# Substitutions at the interface of a minibinder with Mini-ribonuclease 3

The starting design is a 92-residue helical minibinder that lies against a mostly helical surface of Mini-ribonuclease 3 from Bacillota. All structures and binding effects described here are computed, not measured.

Target sequence: MENTSVHSLADEISPLTLAFVGDGVYDLLVREYLVRKANRSVGELNKIKVSLVNCKSQAEFAKVLMPTLTEKELAVYKRGRNAAPKCTPKNGSVADYHSATGLEALFGYLQINKDQSRINELFEIIIHTRFGE

Starting binder sequence: GPAELMRRLAEVAARVLRESPTGPPTEDDLEDLNRALSAFRESGPTADAWELAGDAVDRLLRAGELPESARKVVSGIIFFLRKTSERLRAAQ

Binder helix 4 supplies most of the contacts. Its V73, I77, F79 and F80 cover a patch formed by target K63, V64, P67, T68, E124, I125 and H128. Binder K72 forms a salt bridge with target E60, R87 with target E121 and E124, and S75 hydrogen-bonds to target H128. From helix 1, L9 and V12 touch target P67, and R8 bonds to the backbone of target L69.

Each design is compared with the reference, the best design up to that point, which changes only where stated. All substitutions are in the binder.

## The contact face of helix 4

F80L against the reference: a large predicted advantage to the reference. F80 rests on target T68 and I125, whereas the leucine variant cannot be placed reliably. The smaller side chain may leave this site underfilled.

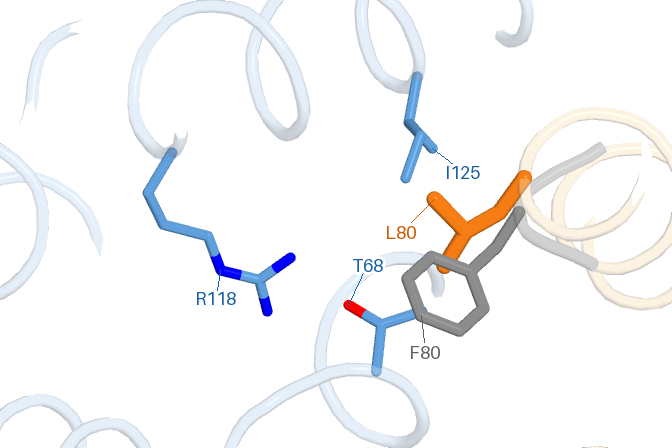
F80L near target T68, R118 and I125, with the old side chain gray, the new one orange and target residues blue. The close-ups each come from a single predicted structure, whose polar contacts are dashed; the text follows the consensus of the predictions, so the two can differ.

The V73M change seems to hurt predicted binding. Valine sits against target K63 and V64, but methionine only grazes them, and binder K72 stops leaning on target E60. A compact, branched side chain apparently fits better than a long, flexible one.

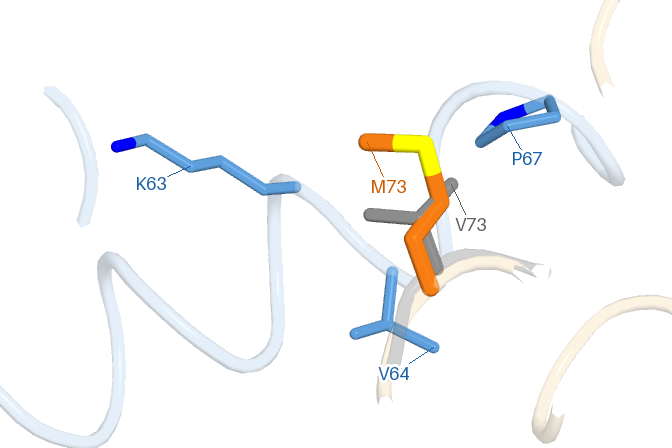
V73M near target K63, V64 and P67.

Carrying R8A, V73A and F79Y, the binder is predicted to be much weaker. No dependable arrangement emerges. The set removes the side chain that bonds to target L69, trims the one on V64 and adds a hydroxyl to the ring beside I125; their effects cannot be separated.

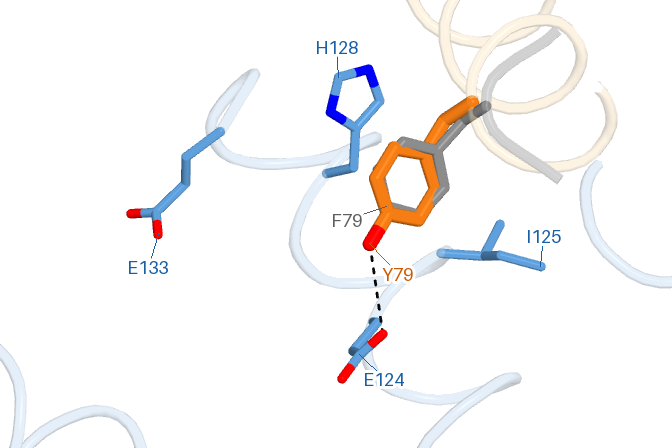
F79Y near target E124, I125, H128 and E133.

Introducing K72Q should make binding far weaker. The complex becomes uncertain, and since neutral glutamine cannot reproduce the salt bridge to target E60, the positive charge probably matters.

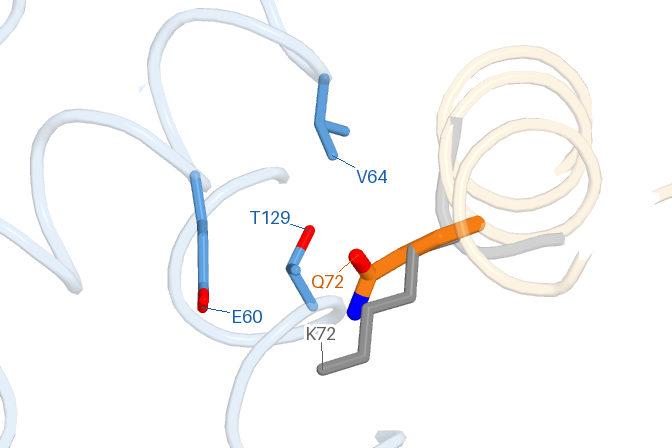
K72Q near target E60, V64 and T129.

With S75D, the design is predicted to outperform the reference, and replaces it. Both serine and aspartate hydrogen-bond to target H128. The contact itself is unchanged, though a carboxylate may be the stronger partner for histidine.

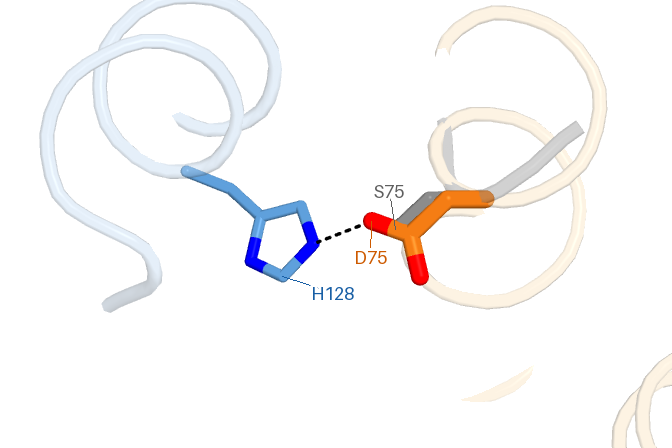
S75D near target H128.

R8L, D75Q and F79V against the reference: the prediction strongly favors the reference. The variant has no well-defined placement. Leucine cannot make R8's bonds to the backbone of target P67 and L69, glutamine removes the charge beside H128, and valine offers less surface to I125. Any of these could contribute.

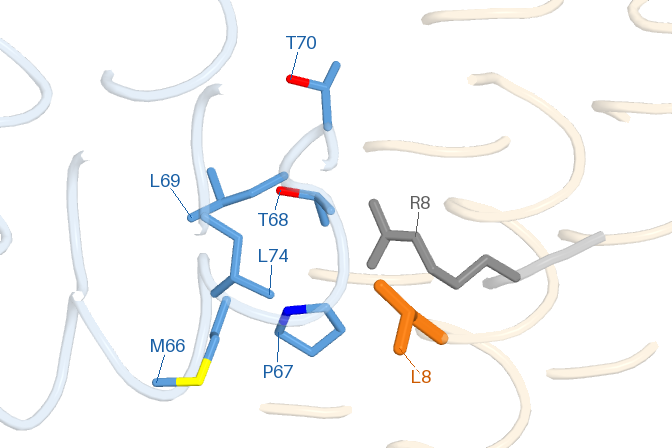
R8L near target M66, P67, T68, L69, T70 and L74.

## Helix 4 opposite the target's glutamates

Together, F79H, K83A and R87K seem to hurt predicted binding badly. The binder's position becomes unclear. All three original residues meet target E124: F79 lies against it, K83 brushes it and R87 forms a salt bridge. A more polar ring or lysine's shorter reach could be responsible, but neither is tested alone.

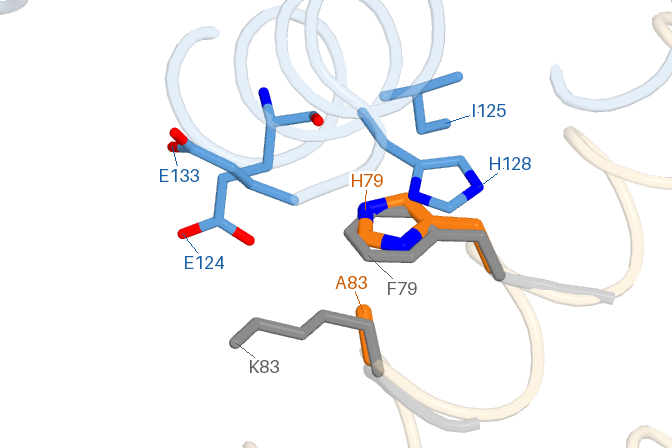
F79H and K83A, laid onto the earlier pose, near target E124, I125, H128 and E133.

Carrying K83E, the binder is predicted to be much stronger, and becomes the reference. Local chemistry does not explain this, since a marginal contact with target E124 gives way to a close pairing of like charges. However, the binder shifts. In helix 1, R8 loses its bond to target L69, and L9 leaves target P67 and T68. In helix 2, E27 gains a salt bridge to target R81, and L30 settles against target K63 and M66. The gain plausibly comes from this new seating.

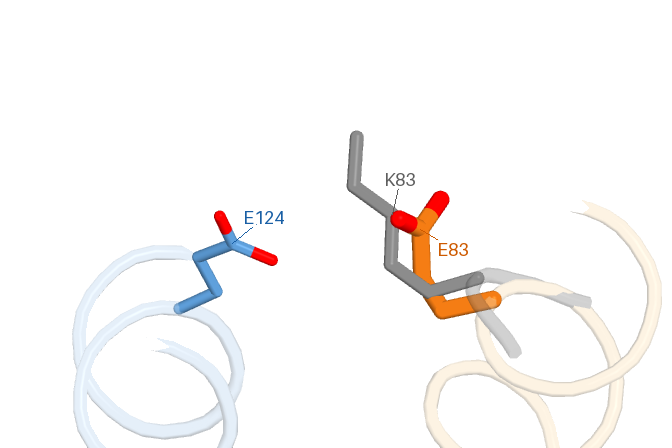
K83E near target E124.

## Helices 2 and 4 around target P67

Introducing E31A should weaken binding greatly. Glutamate forms a salt bridge with target K78, while alanine makes no persistent contact. The position seems to need a side chain that reaches the target.

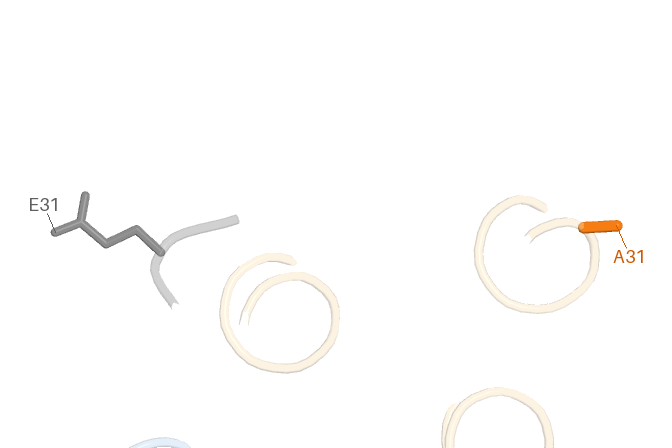
E31A, with the old binder laid onto the new pose and no target residue close enough to be drawn.

With F80M, the design is predicted to fall far below the reference. Methionine still touches target T68 and I125, but binder L37 loses contact with T68. Taken with F80L, this suggests that the site needs the broad, rigid ring and that hydrophobicity alone is insufficient.

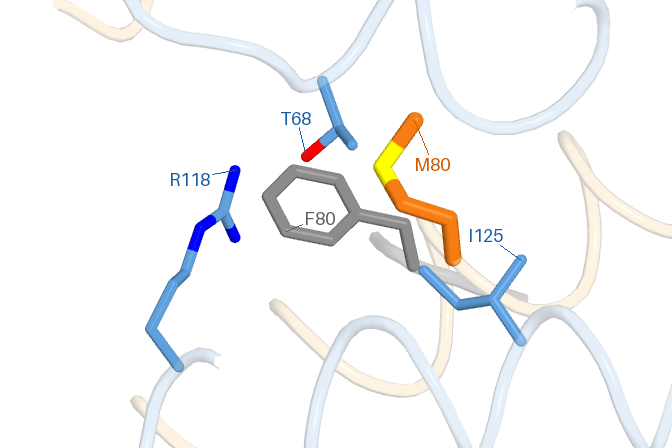
F80M near target T68, R118 and I125.

L33I against the reference: a large predicted advantage to the reference. Leucine rests on target P67, and its isomer yields no trustworthy complex. Branching closer to the backbone may spoil the fit or destabilize helix 2.

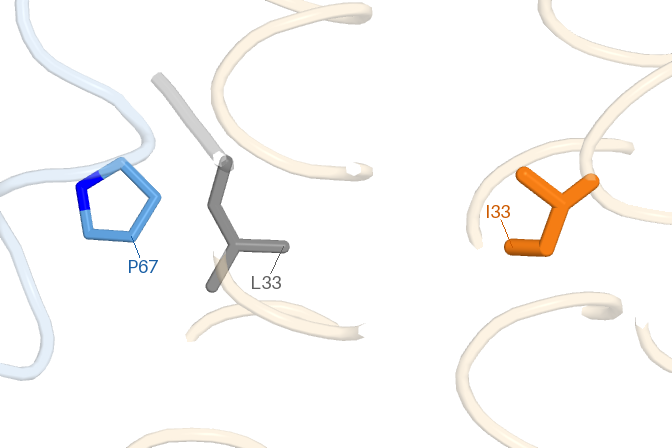
L33I, laid onto the earlier pose, near target P67.

The combination of E4R, K72L and I77V seems very damaging to predicted binding. Its docking is unresolved. E4 has no steady target partner, but K72L removes the charge facing target E60 and I77V shortens a side chain on target P67. The result agrees with K72Q without isolating a cause.

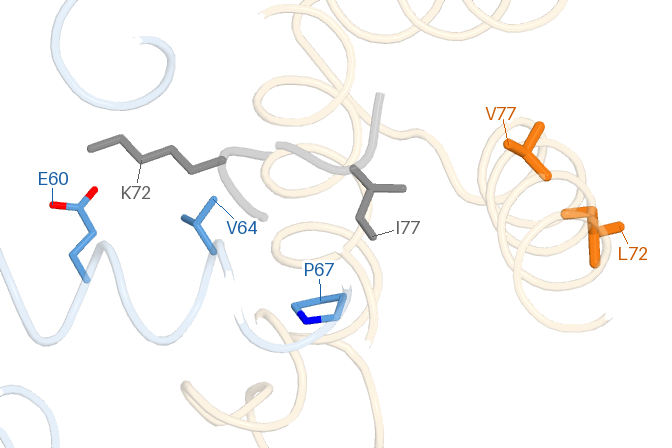
K72L and I77V, laid onto the earlier pose, near target E60, V64 and P67.

Carrying V73A, the binder is expected to be much weaker. Valine contacts target V64, and with alanine no reliable placement is found. A lone methyl group probably leaves a gap.

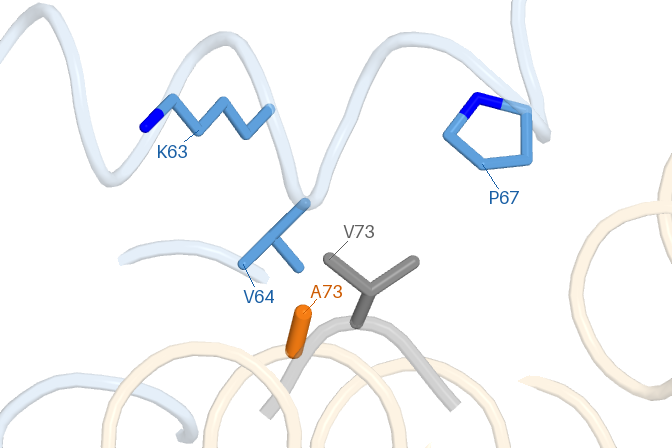
V73A near target K63, V64 and P67.

Introducing E31Q, K72H and V73Q should make binding far weaker. The complex is again poorly defined. The set undermines the salt bridges to target K78 and E60 and puts a polar amide beside hydrophobic target V64, so several causes are plausible.

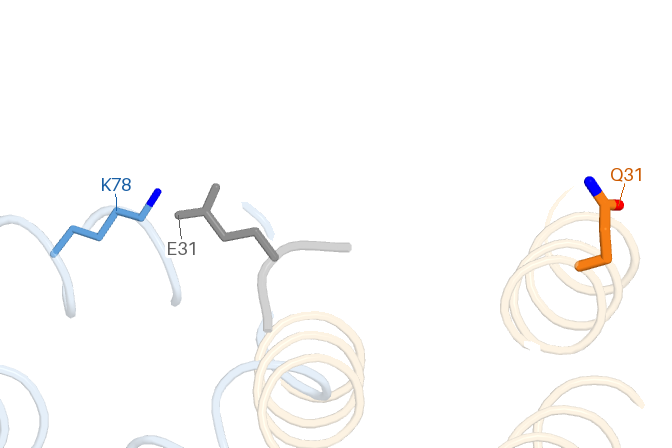
E31Q, laid onto the earlier pose, near target K78.

With E4R, E31L and L66A, the design is predicted to outperform the reference, and all three substitutions are carried forward. Positions 4 and 66 make no lasting target contact before or after. Position 31 trades its salt bridge with target K78 for hydrophobic contact with target L74, which alanine did not supply. That exchange is a plausible source of the gain, although it is not isolated.

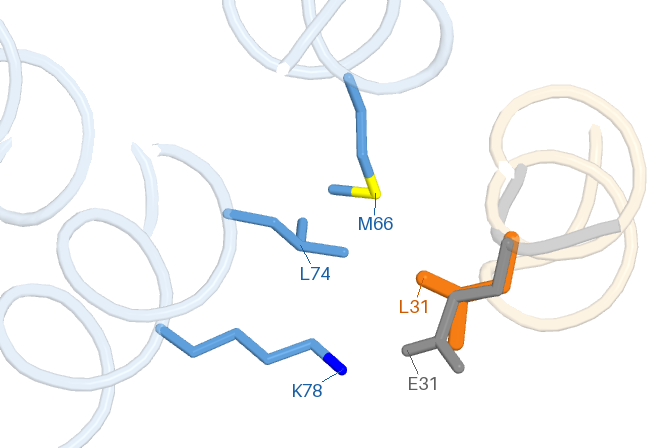
E31L near target M66, L74 and K78.

L37P, F80N and R87L against the reference: the prediction heavily favors the reference. Proline loses L37's contact with target T68 and may distort helix 2. Leucine at 87 still touches target E121 but cannot form the salt bridge. N80 stays against target T68 and I125, adding hydrogen bonds to T68 and the backbone of V64 and L65. The binder also shifts, parting D75 from target H128 and F79 from target E124. The new bonds evidently do not offset the combined losses.

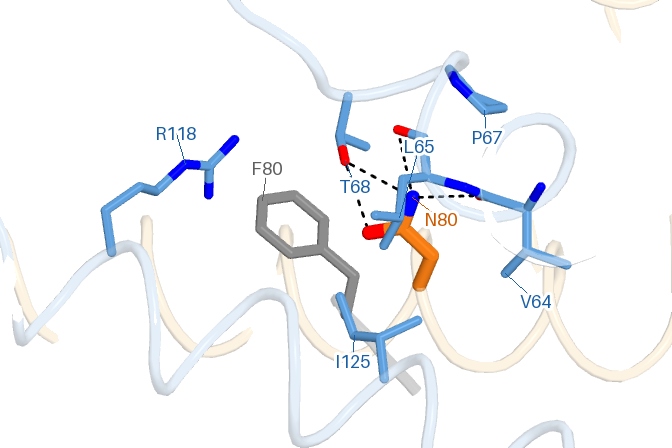
F80N near target V64, L65, P67, T68, R118 and I125.

The V73W change seems to hurt predicted binding. Tryptophan keeps contact with target V64, and binder L30 gains contact with target P67, but D75 loses its bond to target H128. The bulky ring may nudge helix 4 out of place.

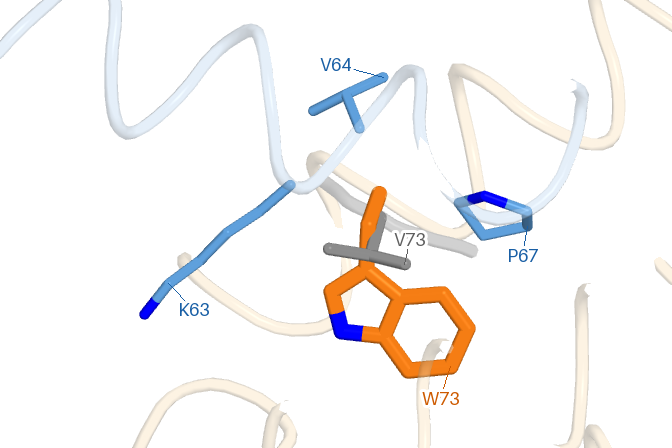
V73W near target K63, V64 and P67.

## Helix 2 along the target backbone

Carrying R41K, the binder is predicted to bind about as well as the reference, which is retained. Arginine bonds to the backbone of target T68 but lies near the like-charged target R118; lysine makes no steady contact. Losing the bond and relieving the repulsion may cancel out.

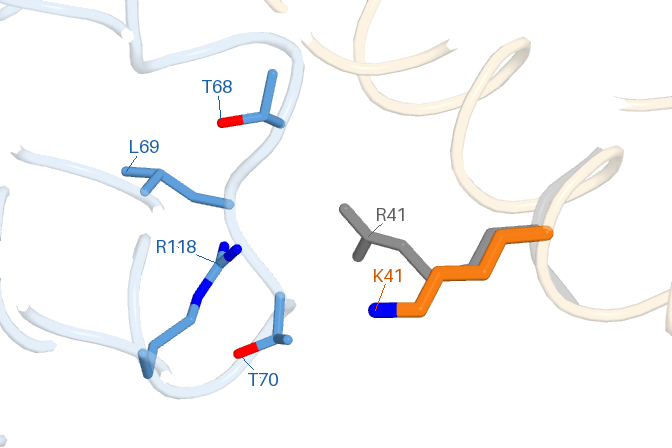
R41K near target T68, L69, T70 and R118.

Introducing N34V, R41K and V73I should weaken binding greatly. No convincing complex results. N34 touches target P67 and hydrogen-bonds to the backbone of M66, P67 and L69, bonds a valine side chain cannot make. R41K alone is neutral, so suspicion falls on N34V, on the extra bulk of V73I beside target V64, or on both.

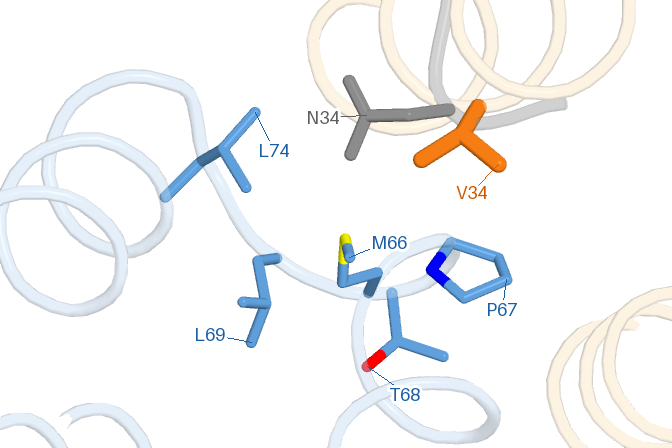
N34V near target M66, P67, T68, L69 and L74.

## What the target asks of a binder

The best design carries E4R, E31L, L66A, S75D and K83E. It has a confidently modelled interface and is predicted to bind far better than the starting design.

Final binder sequence: GPARLMRRLAEVAARVLRESPTGPPTEDDLLDLNRALSAFRESGPTADAWELAGDAVDRLLRAGEAPESARKVVDGIIFFLRETSERLRAAQ

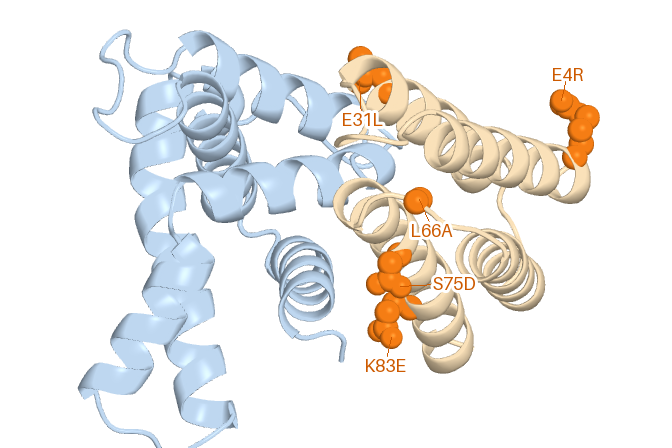
The final complex, with the target pale blue, the binder pale orange and side chains that differ from the start as orange spheres.

The predictions favor a closely fitted hydrophobic center: binder F80 on target T68 and I125, V73 on target V64, and L33 on target P67. Binder L30, L37, I77 and F79 extend this surface, although none is varied alone.

Around the center, they favor a positive residue at binder 72 for target E60 and aspartate at 75 for target H128. Position 31 appears to need a side chain long enough to reach target K78 or L74, with leucine in the best design. Glutamate at 83 is favored despite neighboring target E124, apparently through the seating it produces. Binder N34 on the target backbone and the salt bridges from E27 to target R81 and R87 to target E121 complete the interface, with their individual value untested. Position 41 accepts arginine or lysine.

The predictions argue against replacing the ring at 80, shrinking or enlarging V73, changing the branching at 33, neutralizing K72, or cutting position 31 back to alanine.